# Substitutions in an antibody Fv against a DUF3253 protein

The target is a DUF3253 domain-containing protein from Micrococcaceae, possibly just one domain of it. The site spans its N-terminal helix, a central helix and a later loop.

Target: MGERIRATIRSLLSHRANTSICPSDVARIVGGPDEGWRKCMGQVRQIAAALAVQGEVVATQNGEPVEADGVKGPIRIRRRHPGE

Starting Fv: VH: QVQLVESGGGVVKPGGSLRVSCVVSGFTFSNSVMHWVRQAPGKGLEWVSSIRQDESIKNYAESVKGRFTISRDNAKNSLYLQMNSLRAEDTAVYYCARIAVKGDYILVLDPWGQGTLVTVSS VL: QAVVTQPPSVSGAPGQRVIISCTGSGSNLGDDKNVHWYQQLPGTAPKLLIYGNNNRPSGVPDRFSGSKSGTSASLAITGLQAEDEADYYCQSFPSATRAVFGGGTKLTVL

Co-folded model of the target and the binder:
Amino acid sequence: MGERIRATIRSLLSHRANTSICPSDVARIVGGPDEGWRKCMGQVRQIAAALAVQGEVVATQNGEPVEADGVKGPIRIRRRHPGE
Amino acid sequence: QVQLVESGGGVVKPGGSLRVSCVVSGFTFSNSVMHWVRQAPGKGLEWVSSIRQDESIKNYAESVKGRFTISRDNAKNSLYLQMNSLRAEDTAVYYCARIAVKGDYILVLDPWGQGTLVTVSS
Amino acid sequence: QAVVTQPPSVSGAPGQRVIISCTGSGSNLGDDKNVHWYQQLPGTAPKLLIYGNNNRPSGVPDRFSGSKSGTSASLAITGLQAEDEADYYCQSFPSATRAVFGGGTKLTVL
């Protein structure tokens, strides 16, 4: 599951049309068509936080960097830009 | 080879200040989240602080919040902990540790430096 | 920050099996959290022993194993040897940039 989540985040962000994504975009792909995707939300946030720790992505809330697994409410995940 | 070397420990009076440093080599420091962990003599490990690569997020244990400031200089491969208003209970060996990723997504503290001793004594 | 509890000490004879427990809460050892274990030999820095609940890094003998169920984790050491006498700590990340350690367990080899 974790490797699939990580690959899905990377795949979604590799498309230049996707400037940012949310955790549910990932969860719906990996968790399936029923309510199963809601159960994946915690792990999606953990994997996003791990990618941010690696310097690959930035999680934001209201435009400000946050810990993907350390805040309440909606977040966005985007590529980390050069020089950041 | 990855190396983390702490320095700046010493003896300081209660209420005093001290800065400890960690100089790293063998990995790209600017891409790594860093942590400070301390250990009082004869006691267990206590997490102290962490800092993101770009300093956008800094976190502190409640026991040091408001007194300690974590910082980094990515050009010098250096991590710092400024310790103000020191108390006897801050006496400890201070370790720096790097976040590593194992199995593509599992965060761990690896490796650790050998530590620097801070003694707060009158 | 929520407490993670370990027994203060355990002991065993050479060749025996010992188990070190690590107990926390949903916020630090819940189903979505990984537990890591560190060995600290006297006078040295902690060394990663087990990561991600049950994985051994290269160089760690297979007589060390980890497990996790609910908000509890265990480190098992089989075939106990004199050099295993050390302090053992469990650790988790309540979030990616916040860590918590158990209180530590002194292992004595009899």

All structures and outcomes were computed, and none was measured. H: and L: mark the binder's heavy and light chains, numbered sequentially; unprefixed residues are the target's. Each step started from the best design so far, the template.

## Step 1: H:Ile57Arg

H:Ile57, in CDR-H2, packed against Val66 and Glu67. The predicted outcome of H:Ile57Arg for target engagement was a loss. The arginine variant could not be placed reliably, so its contacts offered no explanation. The template stayed.

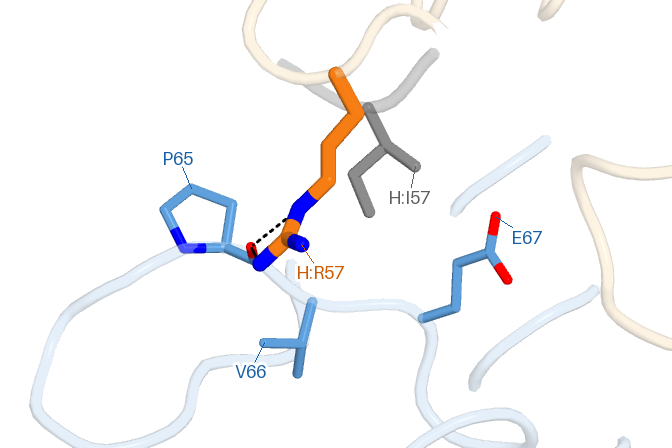
H:Ile57Arg near Pro65, Val66 and Glu67, with the old side chain gray, the new one orange and the target blue. Here and below, any dashes link polar atoms that lie close in one sampled model; the text follows the consensus of the predictions, so the two can differ.

## Step 2: H:Tyr105Trp

H:Tyr105, in CDR-H3, lay against Gly2, Glu3 and Ile47. Introducing tryptophan improved predicted affinity, and it was carried forward. It hydrogen-bonded to Glu3 and touched Arg6, Ala50, Leu51 and Gln54, while H:Asp104 gained hydrogen bonds to the N-terminal backbone. The larger ring probably bridged the helices better in this template.

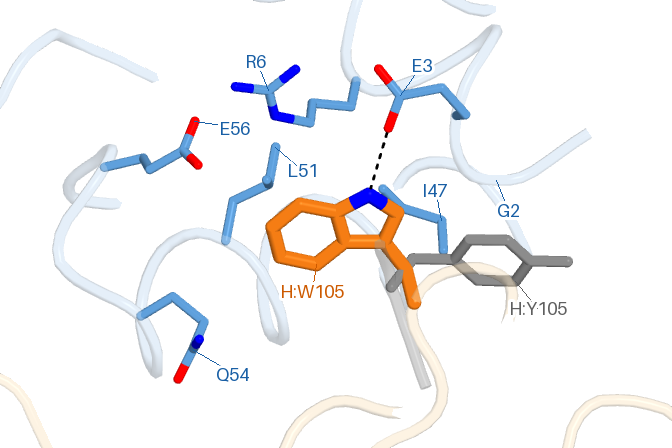
H:Tyr105Trp among Glu3, Arg6, Ile47, Leu51 and Gln54.

## Step 3: L:Ala96Tyr

L:Ala96, in CDR-L3, touched Ala49 and hydrogen-bonded to Asp69 through its backbone. The tyrosine variant was predicted to bind better and became the template. It kept both contacts and added Ala52, Val53 and Glu67, apparently filling space between helix and loop that a methyl group could not.

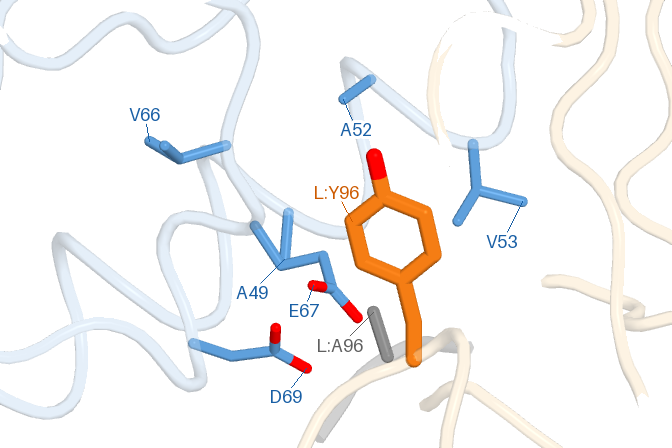
L:Ala96Tyr beside Ala49, Ala52, Val53, Glu67 and Asp69.

## Step 4: H:Val33Thr and L:Tyr96His

H:Val33, in CDR-H1, touched Val53, and L:Tyr96 spanned helix and loop. With both substitutions, predicted affinity stayed level, and the template was retained. Threonine only grazed Val53. Histidine lost Ala49 and Ala52 but added a hydrogen bond to Asp69, perhaps offsetting the lost packing.

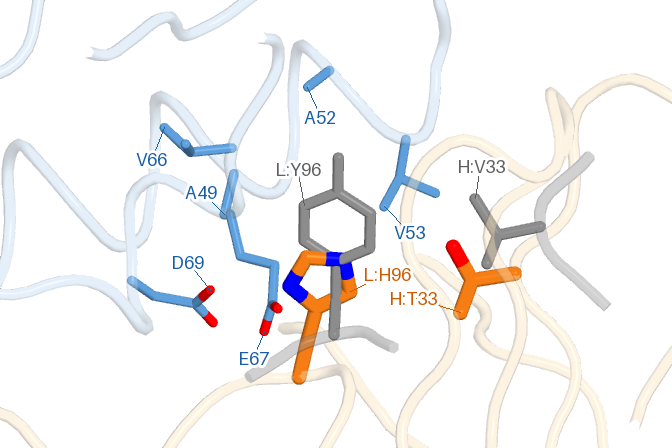
H:Val33Thr and L:Tyr96His near Ala49, Val53, Glu67 and Asp69.

## Step 5: H:Ile57Arg and L:Pro94Leu

H:Ile57 still rested on Val66 and Glu67, while L:Pro94 skimmed Asp69 and Gly70. The pair's predicted effect on engagement was an improvement, and both were kept. H:Arg57 and the existing H:Arg52 formed salt bridges with Glu67; leucine remained peripheral. Charge pairing plausibly helped, but arginine alone had fared worse in step 1. The difference could lie in the newer template or in freeing CDR-L3 of a proline.

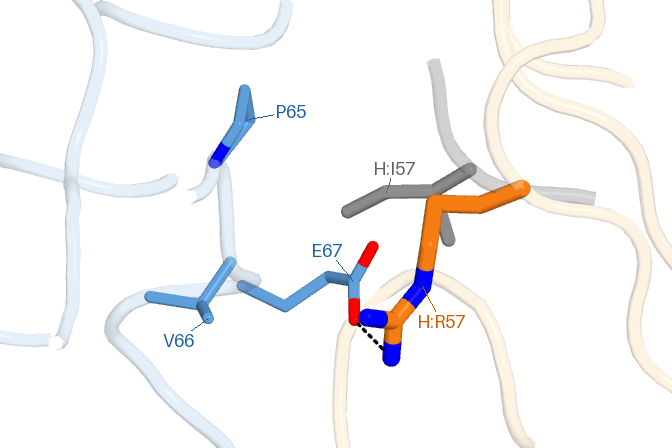
H:Ile57Arg beside Pro65, Val66 and Glu67.

## Step 6: H:Arg52Lys and L:Ser95Asn

H:Arg52 paired with Glu67, which L:Ser95 also touched. Introduced together, these substitutions conserved predicted affinity and were not adopted. Lysine kept the salt bridge, and asparagine touched Glu67 and Asp69, suggesting that either positive side chain could serve.

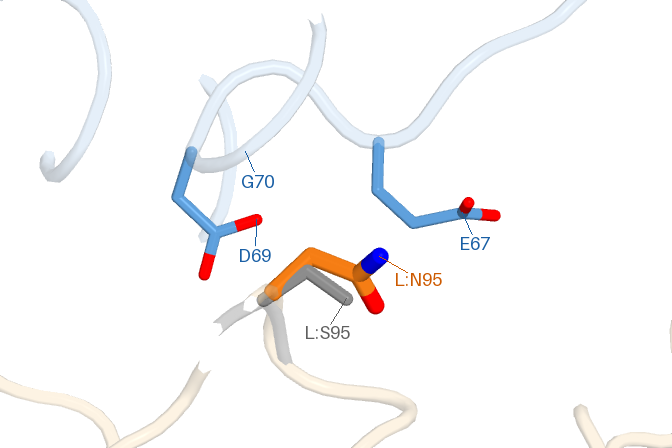
L:Ser95Asn near Glu67, Asp69 and Gly70.

## Step 7: H:Val101Glu

H:Val101, in CDR-H3, packed against Gln54. The glutamate variant was predicted to bind far worse and was dropped. It hydrogen-bonded to Gln54, but H:Asp104 and H:Trp105 lost their hydrogen bonds to Glu3. The new bond probably could not repay the cost of partly burying a charge and disturbing its neighbors.

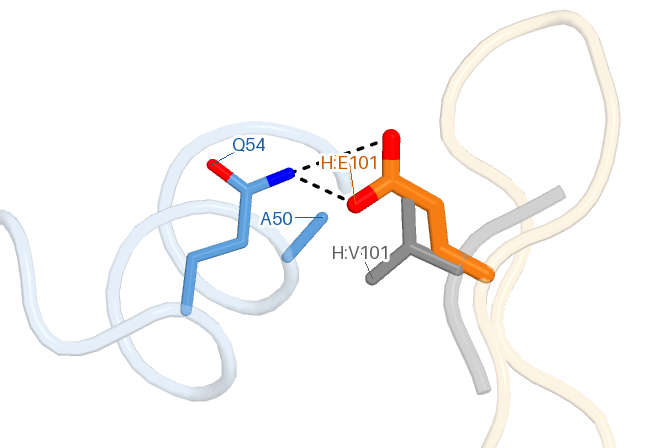
H:Val101Glu beside Ala50 and Gln54.

## Step 8: L:Asn28Asp

L:Asn28, in CDR-L1, had no consistent target contact. With aspartate, predicted affinity held level, so the template stood. The new side chain also stayed clear of the target, which likely explained the indifference.

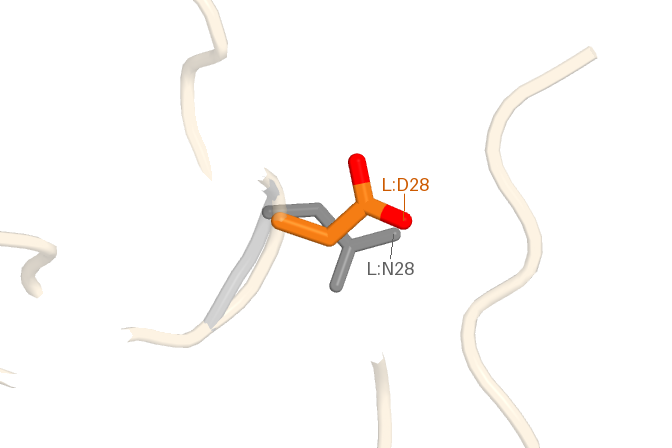
L:Asn28Asp, with no target residue close enough to draw.

## Step 9: H:Trp105Tyr and L:Tyr96Ala

H:Trp105 bridged the helices, and L:Tyr96 touched Ala49, Val53 and Glu67. The predicted outcome of reverting both was a large loss, so neither was kept. H:Tyr105 still hydrogen-bonded to Glu3 and added a bond to Arg6, whereas L:Ala96 retained only its backbone bond to Asp69. That hinted at missing light-chain packing, though this step could not separate the substitutions.

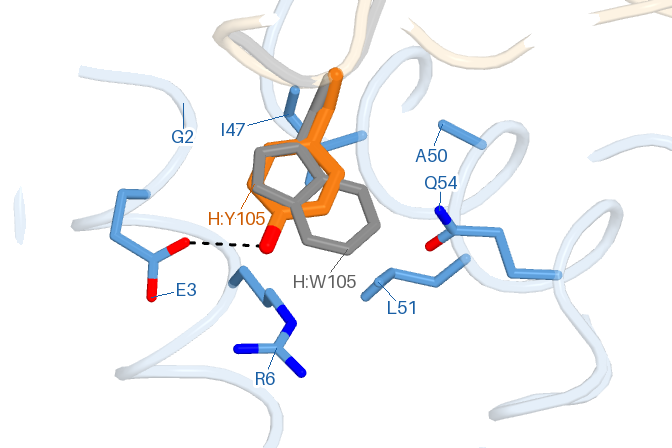
H:Trp105Tyr among Gly2, Glu3, Arg6, Ile47 and Leu51.

## Step 10: L:Leu94Ile

L:Leu94 only brushed Asp69 and Gly70. Introducing isoleucine conserved predicted affinity, and leucine stayed. Isoleucine was equally peripheral, so its different branching probably mattered little.

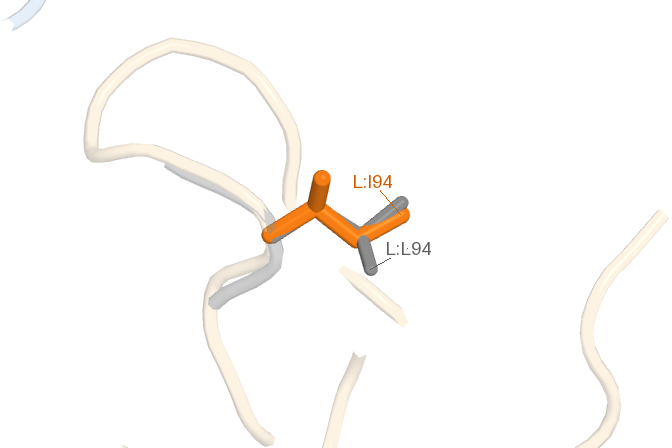
L:Leu94Ile, with no target residue within drawing distance.

## Step 11: L:Tyr96Gly

L:Tyr96 lay across Ala49, Val53 and Glu67. The glycine variant was predicted to bind much worse and was discarded. Only backbone bonds to Glu67 and Asp69 held this position, the binder shifted, and H:Arg52 lost its salt bridge and approached the like-charged Arg80. The ring had probably helped fix the binder's orientation.

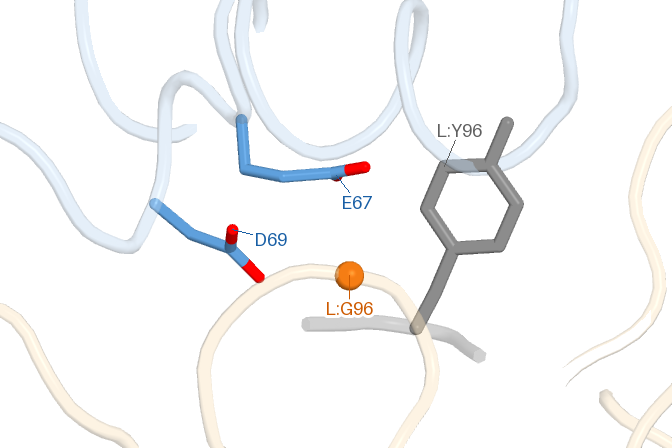
L:Tyr96Gly near Glu67 and Asp69, with the old binder laid onto the new pose.

## Step 12: H:Trp105Leu and L:Thr97His

H:Trp105 hydrogen-bonded to Glu3 while covering both helices, and L:Thr97 touched Glu67. For this variant, predicted affinity fell sharply, leaving the template unchanged. Leucine kept Arg6, Ile47 and Leu51 but lost Glu3, Ala50 and Gln54; histidine still touched Glu67. Losing a hydrogen-bonding aromatic was a plausible cause, but histidine may have contributed.

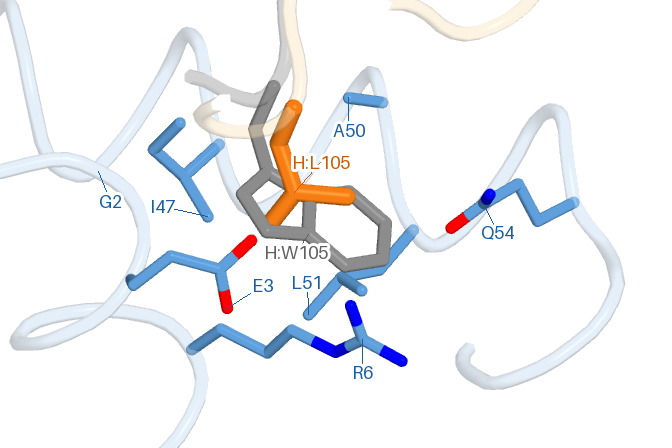
H:Trp105Leu among Glu3, Arg6, Ile47, Leu51 and Gln54.

## Step 13: H:Arg57Lys and L:Leu94Phe

H:Arg57 formed a salt bridge with Glu67, and L:Leu94 sat at the interface's edge. The predicted outcome for engagement was essentially no change, and neither was adopted. Lysine preserved the bridge and phenylalanine hardly met the target, again suggesting that charge mattered more than shape opposite Glu67.

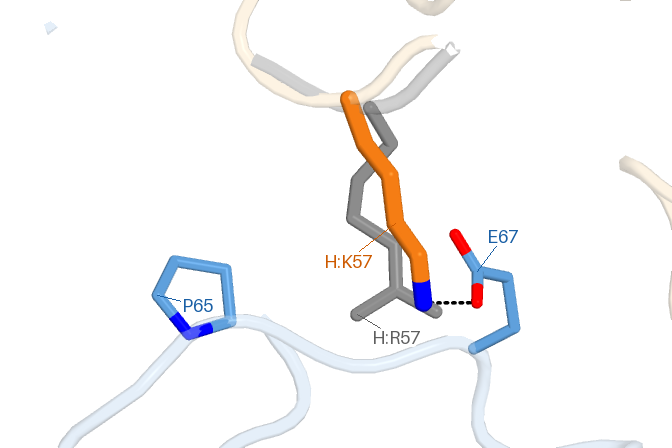
H:Arg57Lys beside Pro65 and Glu67.

## Step 14: H:Phe29Ser and H:Val101Ile

H:Phe29, in CDR-H1, had no stable target contact, and H:Val101 touched Gln54. Together, the substitutions improved predicted affinity and entered the template. Isoleucine reached Ala50 as well as Gln54, while H:Trp105 gave up Ala50. Extra nonpolar bulk may have fitted the helix better, although serine, still off the interface, could have acted indirectly.

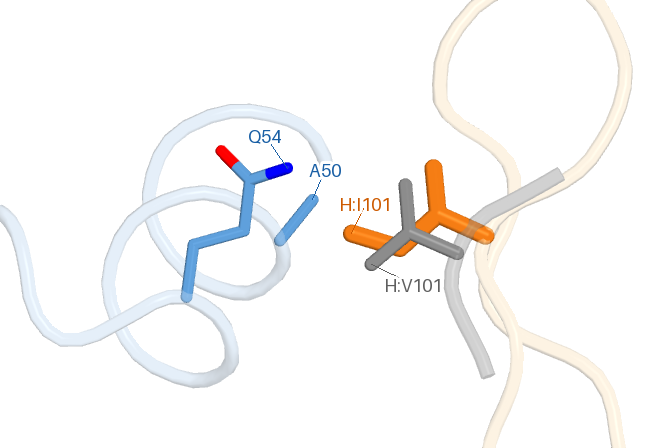
H:Val101Ile beside Ala50 and Gln54.

## Step 15: H:Trp105Tyr

H:Trp105 bonded to Glu3 and packed against Arg6, Ile47, Leu51 and Gln54. The tyrosine variant was predicted to bind about equally well, and tryptophan stayed. Tyrosine hydrogen-bonded to Arg6 and touched Gly2, Glu3 and Ile47, while H:Ile101 gained Val53. Tryptophan's earlier advantage thus seemed to depend on its surroundings.

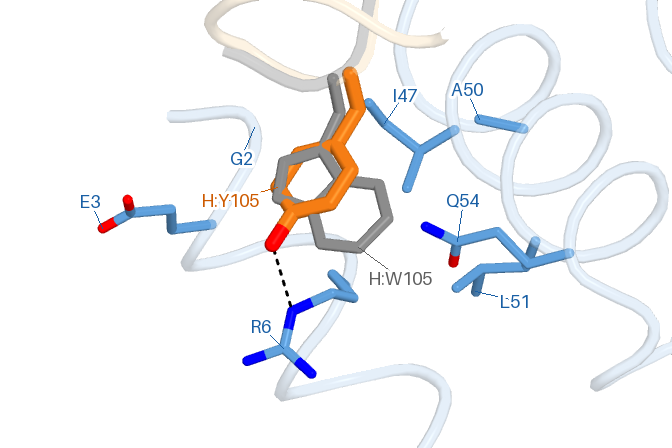
H:Trp105Tyr near Gly2, Glu3, Arg6, Ile47 and Gln54.

## Step 16: L:Tyr96Ala

L:Tyr96 still contacted Ala49, Val53, Glu67 and Asp69. With alanine, predicted affinity fell steeply, so tyrosine remained. Alanine made only a backbone bond to Glu67, and H:Leu107 lost Ala49. Read alongside step 15, this suggested that removing this ring drove the loss in step 9.

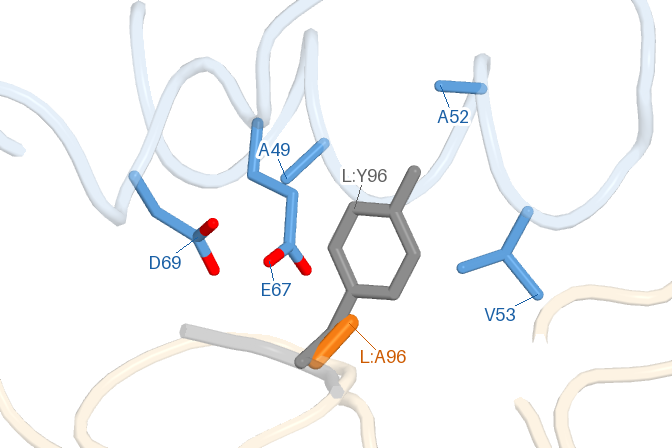
L:Tyr96Ala beside Ala49, Val53, Glu67 and Asp69.

## The final design

The best design came from step 14 and carried H:Phe29Ser, H:Ile57Arg, H:Val101Ile, H:Tyr105Trp, L:Pro94Leu and L:Ala96Tyr. It was predicted to bind far better than the start, with a confidently modelled interface.

Final Fv: VH: QVQLVESGGGVVKPGGSLRVSCVVSGFTSSNSVMHWVRQAPGKGLEWVSSIRQDESRKNYAESVKGRFTISRDNAKNSLYLQMNSLRAEDTAVYYCARIAIKGDWILVLDPWGQGTLVTVSS VL: QAVVTQPPSVSGAPGQRVIISCTGSGSNLGDDKNVHWYQQLPGTAPKLLIYGNNNRPSGVPDRFSGSKSGTSASLAITGLQAEDEADYYCQSFLSYTRAVFGGGTKLTVL

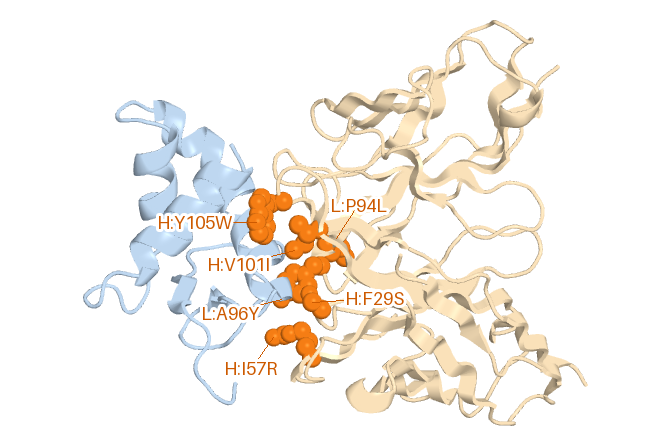
The final complex, with the target pale blue, the binder pale orange and substituted side chains as orange spheres.

## What this target wants

The predictions favored a ring at L:96, between the central helix and the Glu67 loop: tyrosine, with histidine tolerated in a paired substitution. They also favored a hydrogen-bonding aromatic at H:105, between the helices, where tryptophan and tyrosine were comparable in the final background.

Nonpolar side chains at H:99, H:101 and H:107 covered the stretch from Ala49 to Gln54, and H:Asp104 bonded to the N-terminal backbone. Arginine or lysine at H:52 and H:57 suited Glu67, although H:Arg57 featured in a gain only on a later template, alongside L:Leu94. L:28 and L:94 tolerated the other swaps tried.

The predictions argued against alanine or glycine at L:96, glutamate at H:101, and H:Leu105 combined with L:His97.